User: Which surface of the target, a bacterial DUF3253 domain-containing protein, does this nanobody cover?

Target: MSKASDAAPDVNIQEREIETRMLELLGQRSPGSSICPSDVARSLASEERAWRALMEPVRSTAESLARRGVVRVTQGTSDVDLSQPVKGPVRIRRGADWPE

Starting nanobody: QVQLQESGGGLVQAGGSLRLSCAASGNIDSDLPMGWYRQAPGKEREFVAGISGLGFTSYADSVKGRFTISRDNAKNTVYLQMNSLKPEDTAVYYCAVAEDDYWRGVGEVLYWGQGTQVTVSS

Co-folded model of the target and the binder:
């Protein structure tokens, strides 16, 4: 487990893992609940440097899911578009096309 | 509006323990991280411990292994168990609600409590 090349996952595999985990975390909470991107990252990696490194991939995955309507990305009560520069923390919520 | 009500502060001898509680009223969003900051006389307010809505915890290096944060989402209450207290832990402890669990500075705190004094005598 110590080899660096074995610890550097493929981007497509990483995106699928992030997507799966994000949907699991949201699905375990009530329909009106929210999570932040760091909840997803920290569920995938316990060591601080590692989960902080996942923050940008997690935001990118949220953007992709939001484009498909599966999740919403919000600041306060407003939807935001992560394809544009967005400053400050965001929250992730179930979208209109949430799989149920 | 959210109001934060701290309790459990007091005077304790070095080596002792205290448990702080903070109840949030208004019940605006139990998904938000909650935590504790402290401010000693003449010093800047600093992060102590935080817990996300999903239960992920964070601690300042100076308190790791001695303090434990927990929360009861049904009561919107966060607790700080402080063991092995040292005189350096003397401060006003503030409950906080934040937008994420980055816990860097005070700029991302949405709501503050009024604070509770903890004094640790040698």
């Amino acid at each position: 487990m110590s080899k660096a090349s074995d610890a550097a996952p493929d981007v497509n595999i990483q995106e699928r893992e992030i997507e799966t985990r994000m949907l699991e975390l949201l699905g375990q909470r009530s329909p009106g609940s929210s999570i932040c991107p760091s909840d997803v990252a920290r569920s995938l990696a316990s060591e601080e440097r590692a989960w902080r490194a996942l923050m940008e991939p997690v935001r990118s995955t949220a953007e992709s899911l939001a484009r498909r309507g599966v999740v919403r990305v919000t600041q306060g009560t407003s939807d935001v578009d992560l394809s544009q520069p967005v400053k400050g923390p965001v929250r992730i919520r179930r979208g209109a096309d949430w799989p149920e | 509006q959210v109001q934060l009500q701290e309790s459990g502060g007091g005077l304790v001898q070095a080596g002792g323990s205290l448990r702080l509680s903070c109840a949030a009223s208004g019940n605006i969003d139990s998904d938000l991280p909650m935590g504790w900051y402290r401010q000693a006389p003449g010093k800047e307010r600093e992060f102590v411990a935080g817990i996300s809505g999903l239960g992920f915890t964070s601690y300042a290096d100076s308190v790791k292994g001695r303090f434990t944060i927990s929360r009861d989402n049904a009561k919107n209450t966060v607790y700080l168990q402080m063991n092995s207290l040292k005189p350096e832990d003397t401060a006003v402890y503030y409950c906080a609600v934040a937008e994420d669990d980055y816990w860097r500075g005070v700029g991302e705190v949405l709501y503050w409590g009024q604070g509770t004094q903890v004094t640790v005598s040698s």

Expert: It covers a helical patch around target Asp39 and Arg42, loops bearing Arg29 and Pro89, and a strand carrying Arg91. Numbering is sequential along each chain, without an antibody scheme. Every structure and effect here comes from computational prediction, with nothing measured in a lab.

User: Should I expect Asp31Tyr with Ser58Glu to boost the nanobody's binding?

Expert: No, expect a steep decline. Originally, Asp31 in CDR1 forms a salt bridge with target Arg29, and Ser58 hydrogen-bonds to target Arg42. The variant cannot be placed reliably, so the start remains the working design.

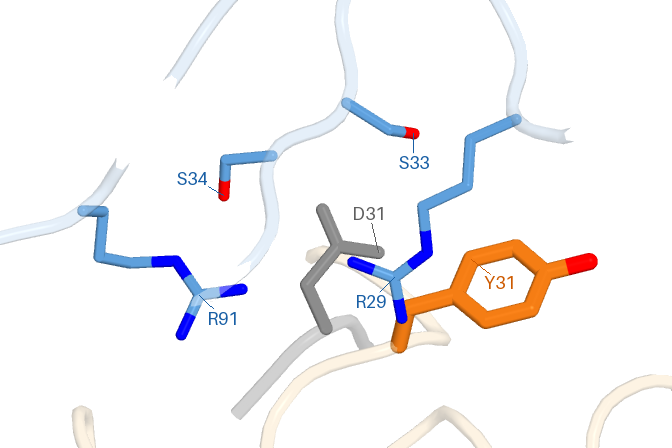
Asp31Tyr near target Arg29, Ser34 and Arg91, with the old side chain gray, the new orange and target residues blue. These views use one predicted model apiece and draw its polar contacts as dashes; the text follows the consensus of the predictions, so the two can differ.

User: True or false: the Asp31Trp, Leu54Lys variant is predicted to bind less tightly than the working design.

Expert: True, far less tightly in the prediction. Its pose is uncertain, but removing Asp31's charge and putting lysine where Leu54 touches target Leu25, Arg29 and Ile35 plausibly disfavors the approach to that arginine.

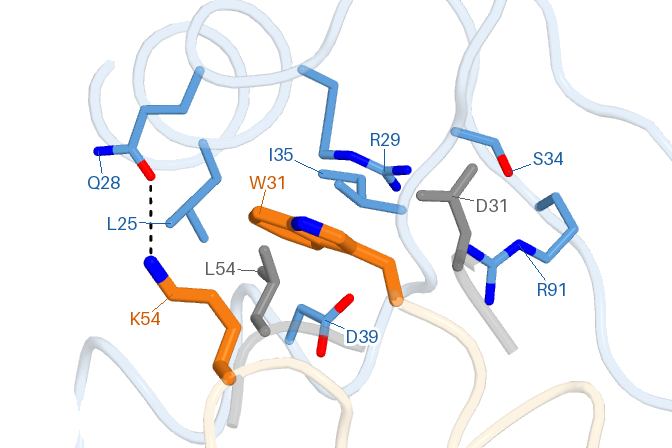
Asp31Trp and Leu54Lys near target Leu25, Arg29 and Asp39.

User: Would Ser58Tyr with Glu99Trp make predicted binding weaker or stronger?

Expert: Weaker, most likely. Trp99 adds packing against target Gly76 and Arg91, but target Arg42 loses its hydrogen bond from binder position 58 and its salt bridge with binder Asp101. Those polar losses may outweigh the packing.

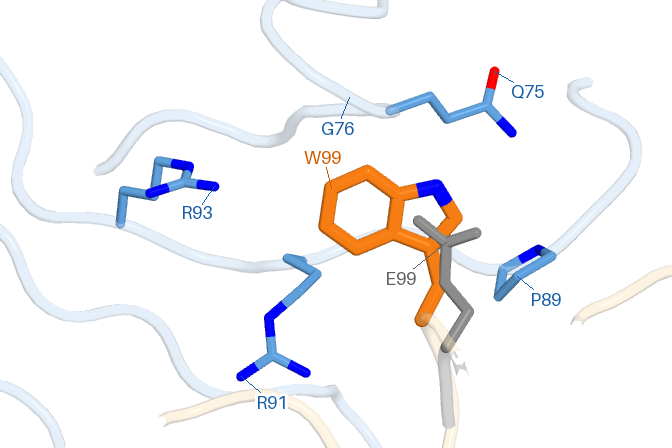
Glu99Trp near target Gly76, Pro89 and Arg91.

User: If Phe56Gln and Asp100Lys are made, is binding expected to suffer?

Expert: Yes, predicted binding suffers badly. Phe56 normally rests against target Asp39, Arg42 and Ser43, and Asp100 against target Cys36 and Pro89. This step yields no dependable structure, and neither substitution can be blamed alone.

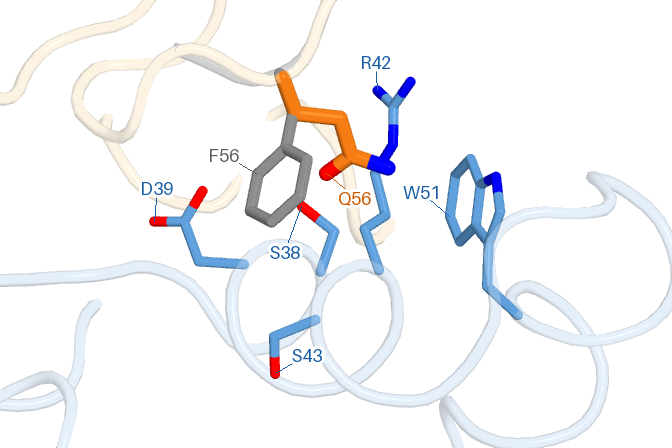
Phe56Gln, overlaid on the earlier pose, near target Asp39, Arg42 and Ser43.

User: Should I expect a boost from Asp31Gln with Glu99Thr?

Expert: No, expect a decline. Thr99 keeps the glutamate's contacts, but Gln31 trades the salt bridge to target Arg29 for a hydrogen bond and loses the bonds to target Ser34 and Arg91. That suggests a short, acidic side chain suits this spot.

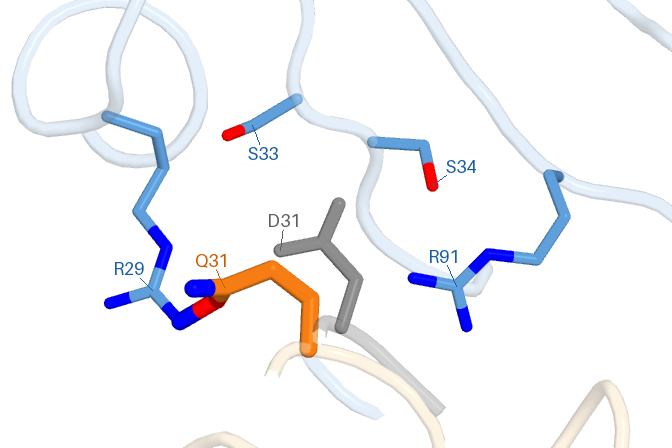
Asp31Gln near target Arg29, Ser34 and Arg91.

User: True or false: Asp31Asn with Asp100Ile loosens modelled binding.

Expert: True, the predicted loss is large, with no trustworthy pose. Asparagine keeps aspartate's shape without the charge that pairs with target Arg29, though isoleucine at 100 could also be responsible.

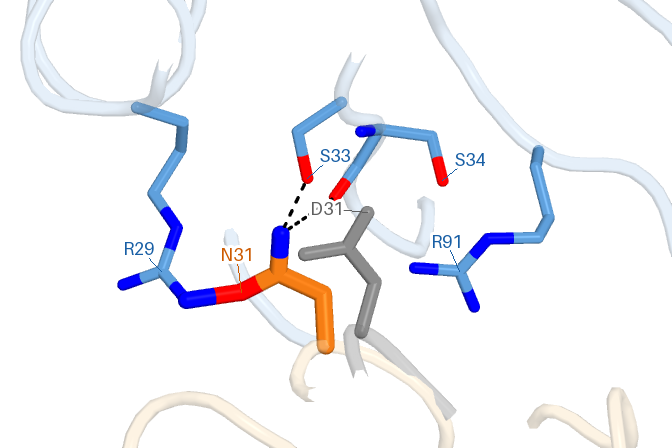
Asp31Asn near target Arg29, Ser33 and Ser34.

User: Would computed binding be weaker or stronger with Met34Arg and Arg104Gln?

Expert: Stronger, most likely, and this becomes the working design. Neither position touches the target consistently before or after, so the contacts don't explain the gain.

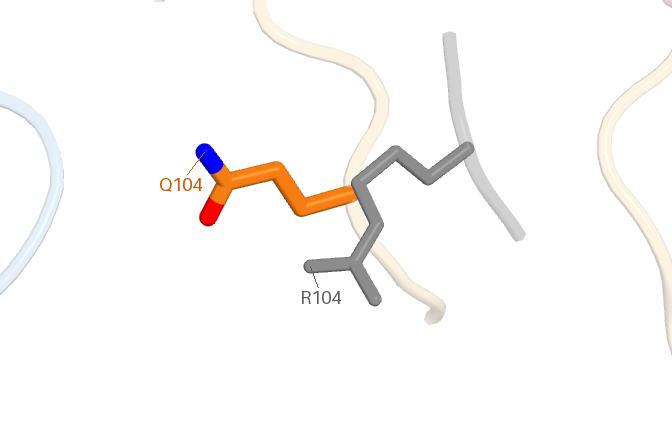
Arg104Gln, with no target residue close enough to draw.

User: If the next step makes Pro33Ile, Leu54Ile and Tyr102Phe, does modelled binding suffer?

Expert: Yes, severely, by prediction. Beforehand, Pro33 touches target Cys36, Leu54 meets target Arg29, Ile35 and Asp39, and Tyr102 meets target Ser38 and Met55. The new arrangement is too uncertain to show which substitution matters.

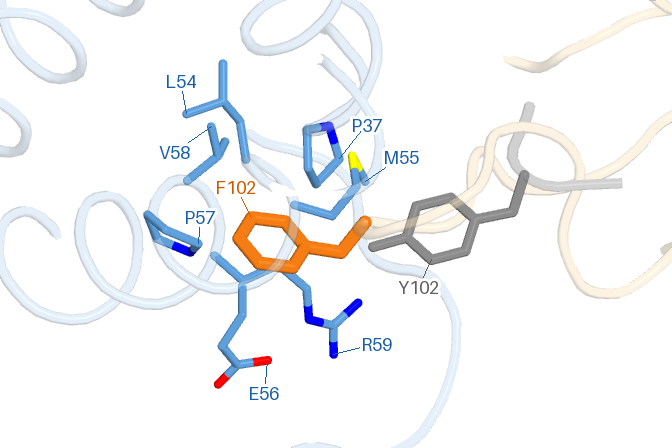
Tyr102Phe, overlaid on the earlier pose, near target Pro37, Met55 and Arg59.

User: Should I expect Leu54Asn, Asp100Ser and Tyr102Trp to boost binding?

Expert: No, expect a sharp drop. Asn54 replaces packing with hydrogen bonds to target Arg29 and Asp39, Ser100 loses target Cys36 and Ser38, and Trp102 keeps only target Met55. The new polar bonds apparently fail to repay these losses.

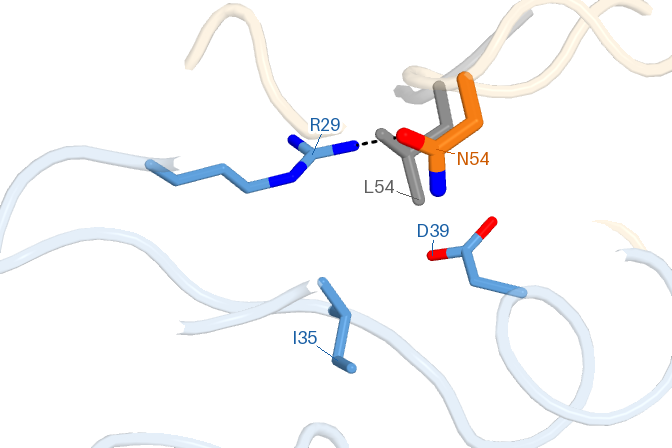
Leu54Asn near target Arg29, Ile35 and Asp39.

User: True or false: the Asp29Asn, Ser52Asp variant is expected to bind less tightly.

Expert: True, it is predicted to bind much less tightly. Binder Asp29 only grazes the target, whereas Ser52 hydrogen-bonds to target Asp39. An aspartate at 52 could repel that acid, although no reliable pose confirms this.

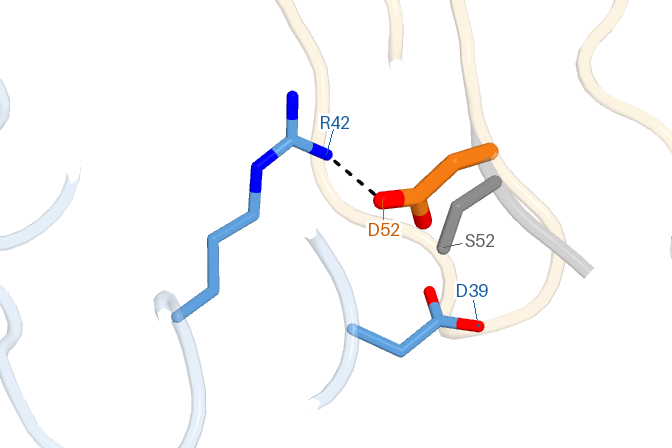
Ser52Asp near target Asp39 and Arg42.

User: Would Pro33Gln with Tyr102Phe leave predicted binding weaker or stronger?

Expert: Stronger, most likely, so both join the working design. Gln33 only brushes target Cys36, and Phe102 loses the tyrosine's steady contacts. The gain may be indirect: binder Asp101 leaves target Arg42 and the like-charged Asp39 to pack against target Trp51 and pair with Arg52.

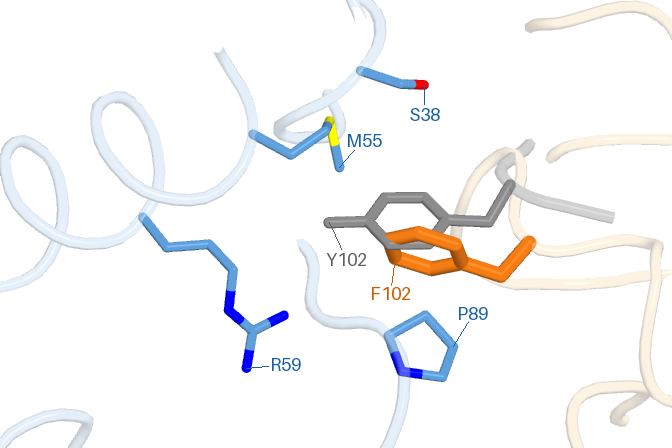
Tyr102Phe near target Ser38, Met55 and Arg59.

User: If Ser52Glu and Leu54Ile are made, is binding predicted to suffer?

Expert: Yes, modelled binding suffers greatly. Glu52 puts a negative charge beside target Asp39 in place of a hydrogen bond, again suggesting repulsion. Ile54 loses target Leu25, and binder Asp101 loses target Trp51 and Arg52.

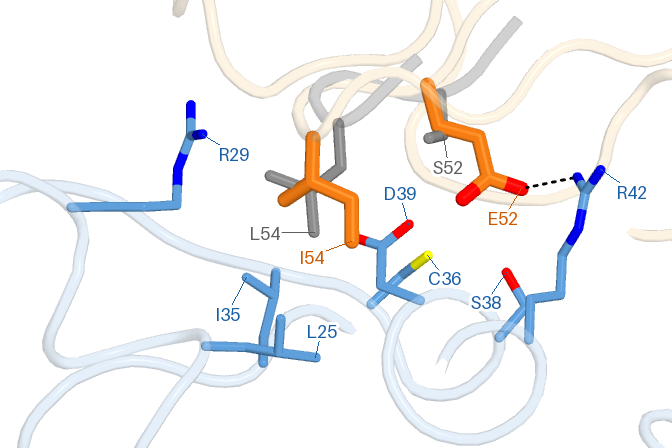
Leu54Ile and Ser52Glu near target Leu25, Arg29 and Asp39.

User: Should I expect a boost from Asp31Tyr, Leu54Ala and Phe102Leu?

Expert: No, expect a large decline. Tyr31 leans on target Arg29 without a salt bridge, and Ala54 seems too short to retain leucine's packing. Position 102 has no stable contact either way.

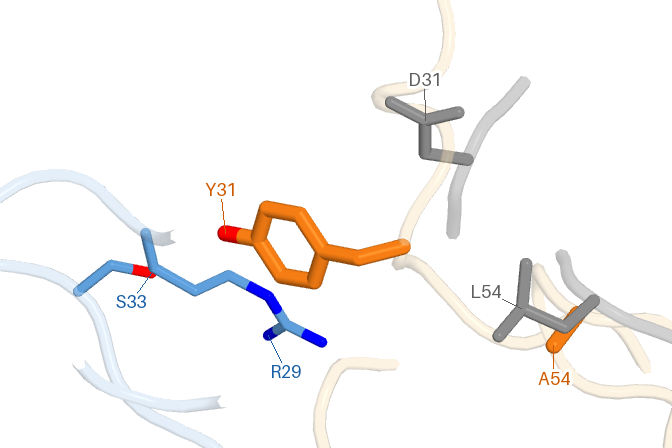
Asp31Tyr and Leu54Ala near target Arg29 and Ser33, with the old binder overlaid on the new pose.

User: True or false: Leu32Glu, Phe56Leu and Glu108Trp together weaken predicted binding.

Expert: True, computed binding is far weaker. The original residues pack against target Arg91, the Arg42 helix and Pro89, respectively. With no credible placement for the variant, the cause stays open.

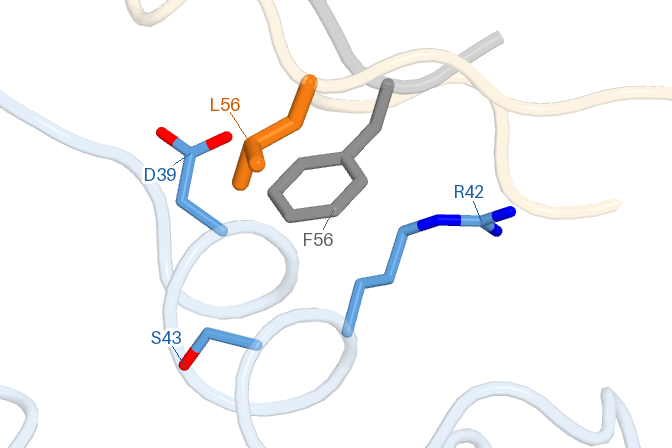
Phe56Leu near target Asp39, Arg42 and Ser43.

User: Would Gln33Ile, Gly53Ala and Glu108Asp make modelled binding weaker or stronger?

Expert: Stronger, most likely, and all three enter the working design. Locally little changes: positions 33 and 53 still skim the target, and 108 still touches target Pro89. The benefit may arise elsewhere, as binder Lys64 pairs with target Glu48, Phe102 reaches target Trp51, and Asp101 returns from target Arg52 to Arg42.

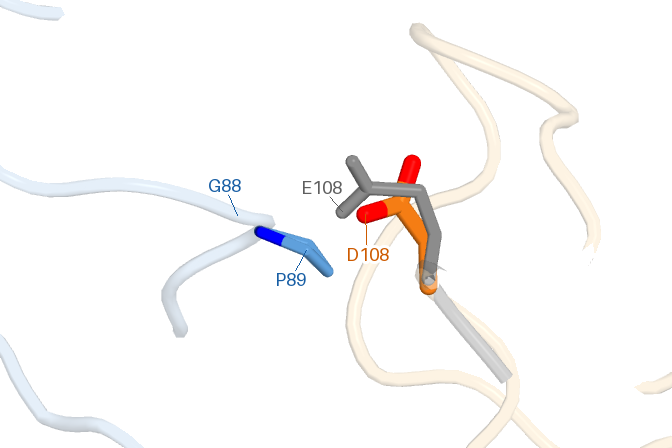
Glu108Asp near target Gly88 and Pro89.

User: If this step makes Ser52Ala and Phe102Ile, is binding expected to suffer?

Expert: Yes, predicted binding suffers. Ala52 lacks the hydroxyl that bonds to target Asp39. Ile102 keeps target Trp51 and Met55 but loses the packing and backbone hydrogen bond with target Arg52. Either loss could contribute.

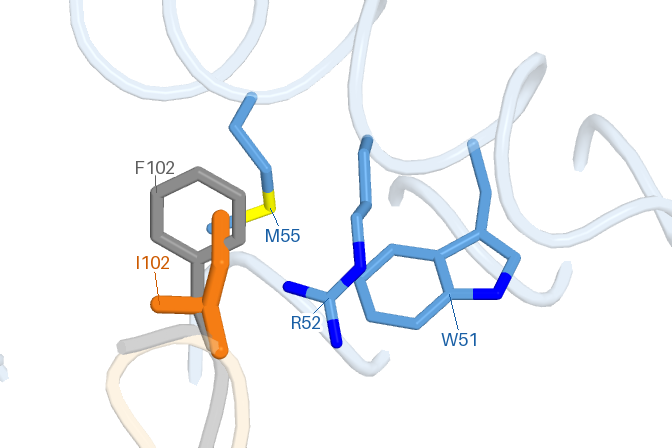
Phe102Ile near target Trp51, Arg52 and Met55.

User: Should I expect Leu32Phe, Phe56Tyr and Asp100Asn to boost binding?

Expert: No, expect a major decline. Both new aromatics keep their predecessors' partners, but Asn100 swaps hydrogen bonding with target Ser38 for the backbone of Val90. Binder Leu54 and Phe102 also lose some packing, suggesting a wider shift.

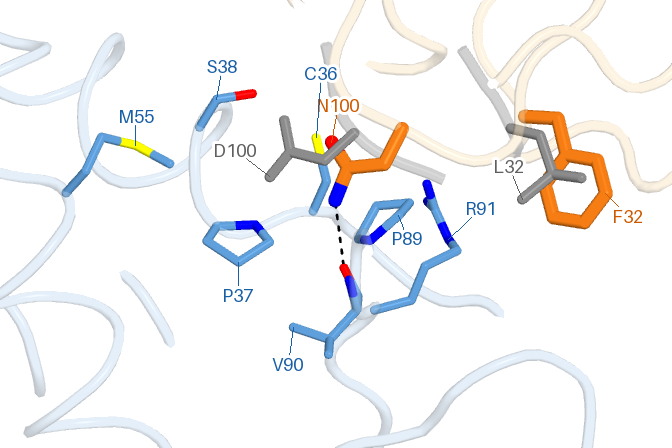
Asp100Asn and Leu32Phe near target Ser38, Val90 and Arg91.

User: True or false: the Ile33Thr, Glu99Leu, Phe102Val variant is expected to bind less tightly.

Expert: True, far less tightly by prediction. Thr33 remains peripheral, Leu99 loses the hydrogen bond to target Gly76's backbone, and Val102 loses target Arg52. Binder Asp100 also releases target Ser38's backbone, so a loosened CDR3 is a plausible cause.

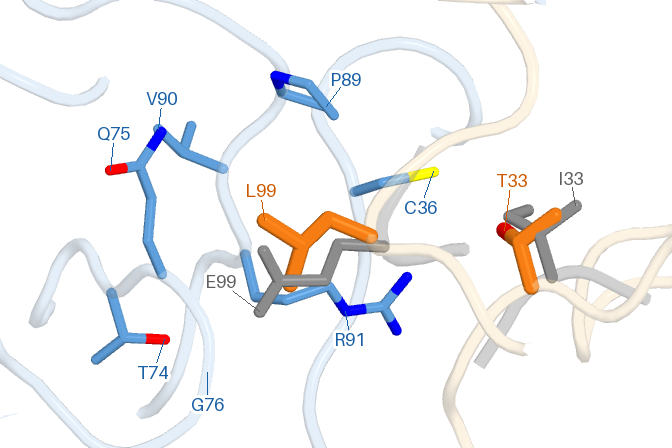
Glu99Leu and Ile33Thr near target Gly76, Pro89 and Arg91.

User: Which design comes out best overall?

Expert: The one carrying Pro33Ile, Met34Arg, Gly53Ala, Tyr102Phe, Arg104Gln and Glu108Asp, which has a confidently modelled interface and is predicted to bind far better than the start.

Final nanobody: QVQLQESGGGLVQAGGSLRLSCAASGNIDSDLIRGWYRQAPGKEREFVAGISALGFTSYADSVKGRFTISRDNAKNTVYLQMNSLKPEDTAVYYCAVAEDDFWQGVGDVLYWGQGTQVTVSS

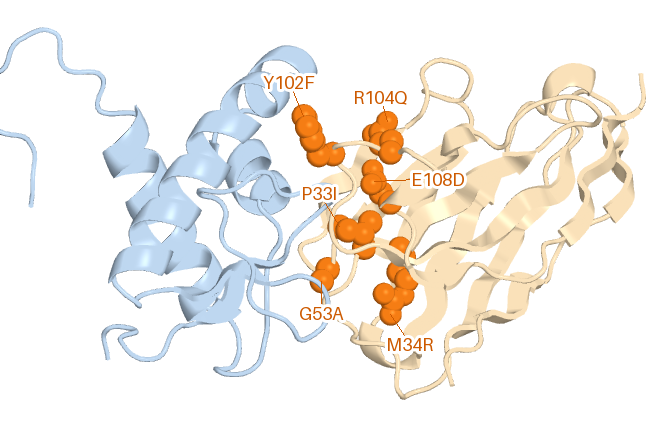
The final complex, with the target pale blue, the binder pale orange and side chains that differ from the start as orange spheres.

User: What does this target want from a binder?

Expert: The predictions favor acids facing its arginines: binder Asp31 at target Arg29, and Asp101 at target Arg42. In CDR2, they favor small hydroxyl groups, with Ser52 bonding to target Asp39 and Ser58 to target Arg42, alongside hydrophobic packing from binder Leu54 and Phe56.

In CDR3, they favor Glu99 bonding to target Gly76, Asp100 bonding to target Ser38, and a phenylalanine ring at 102 against target Trp51, Arg52 and Met55. The gains keep the CDR1 and CDR2 anchors and mostly alter positions with little direct contact, so the edges deserve attention.

The predictions disfavor replacing binder Asp31, Leu54, Phe56, Glu99 or Asp100, putting an acid at 52, or using an aliphatic side chain at 102. Because every step combines substitutions, each of these preferences remains an inference.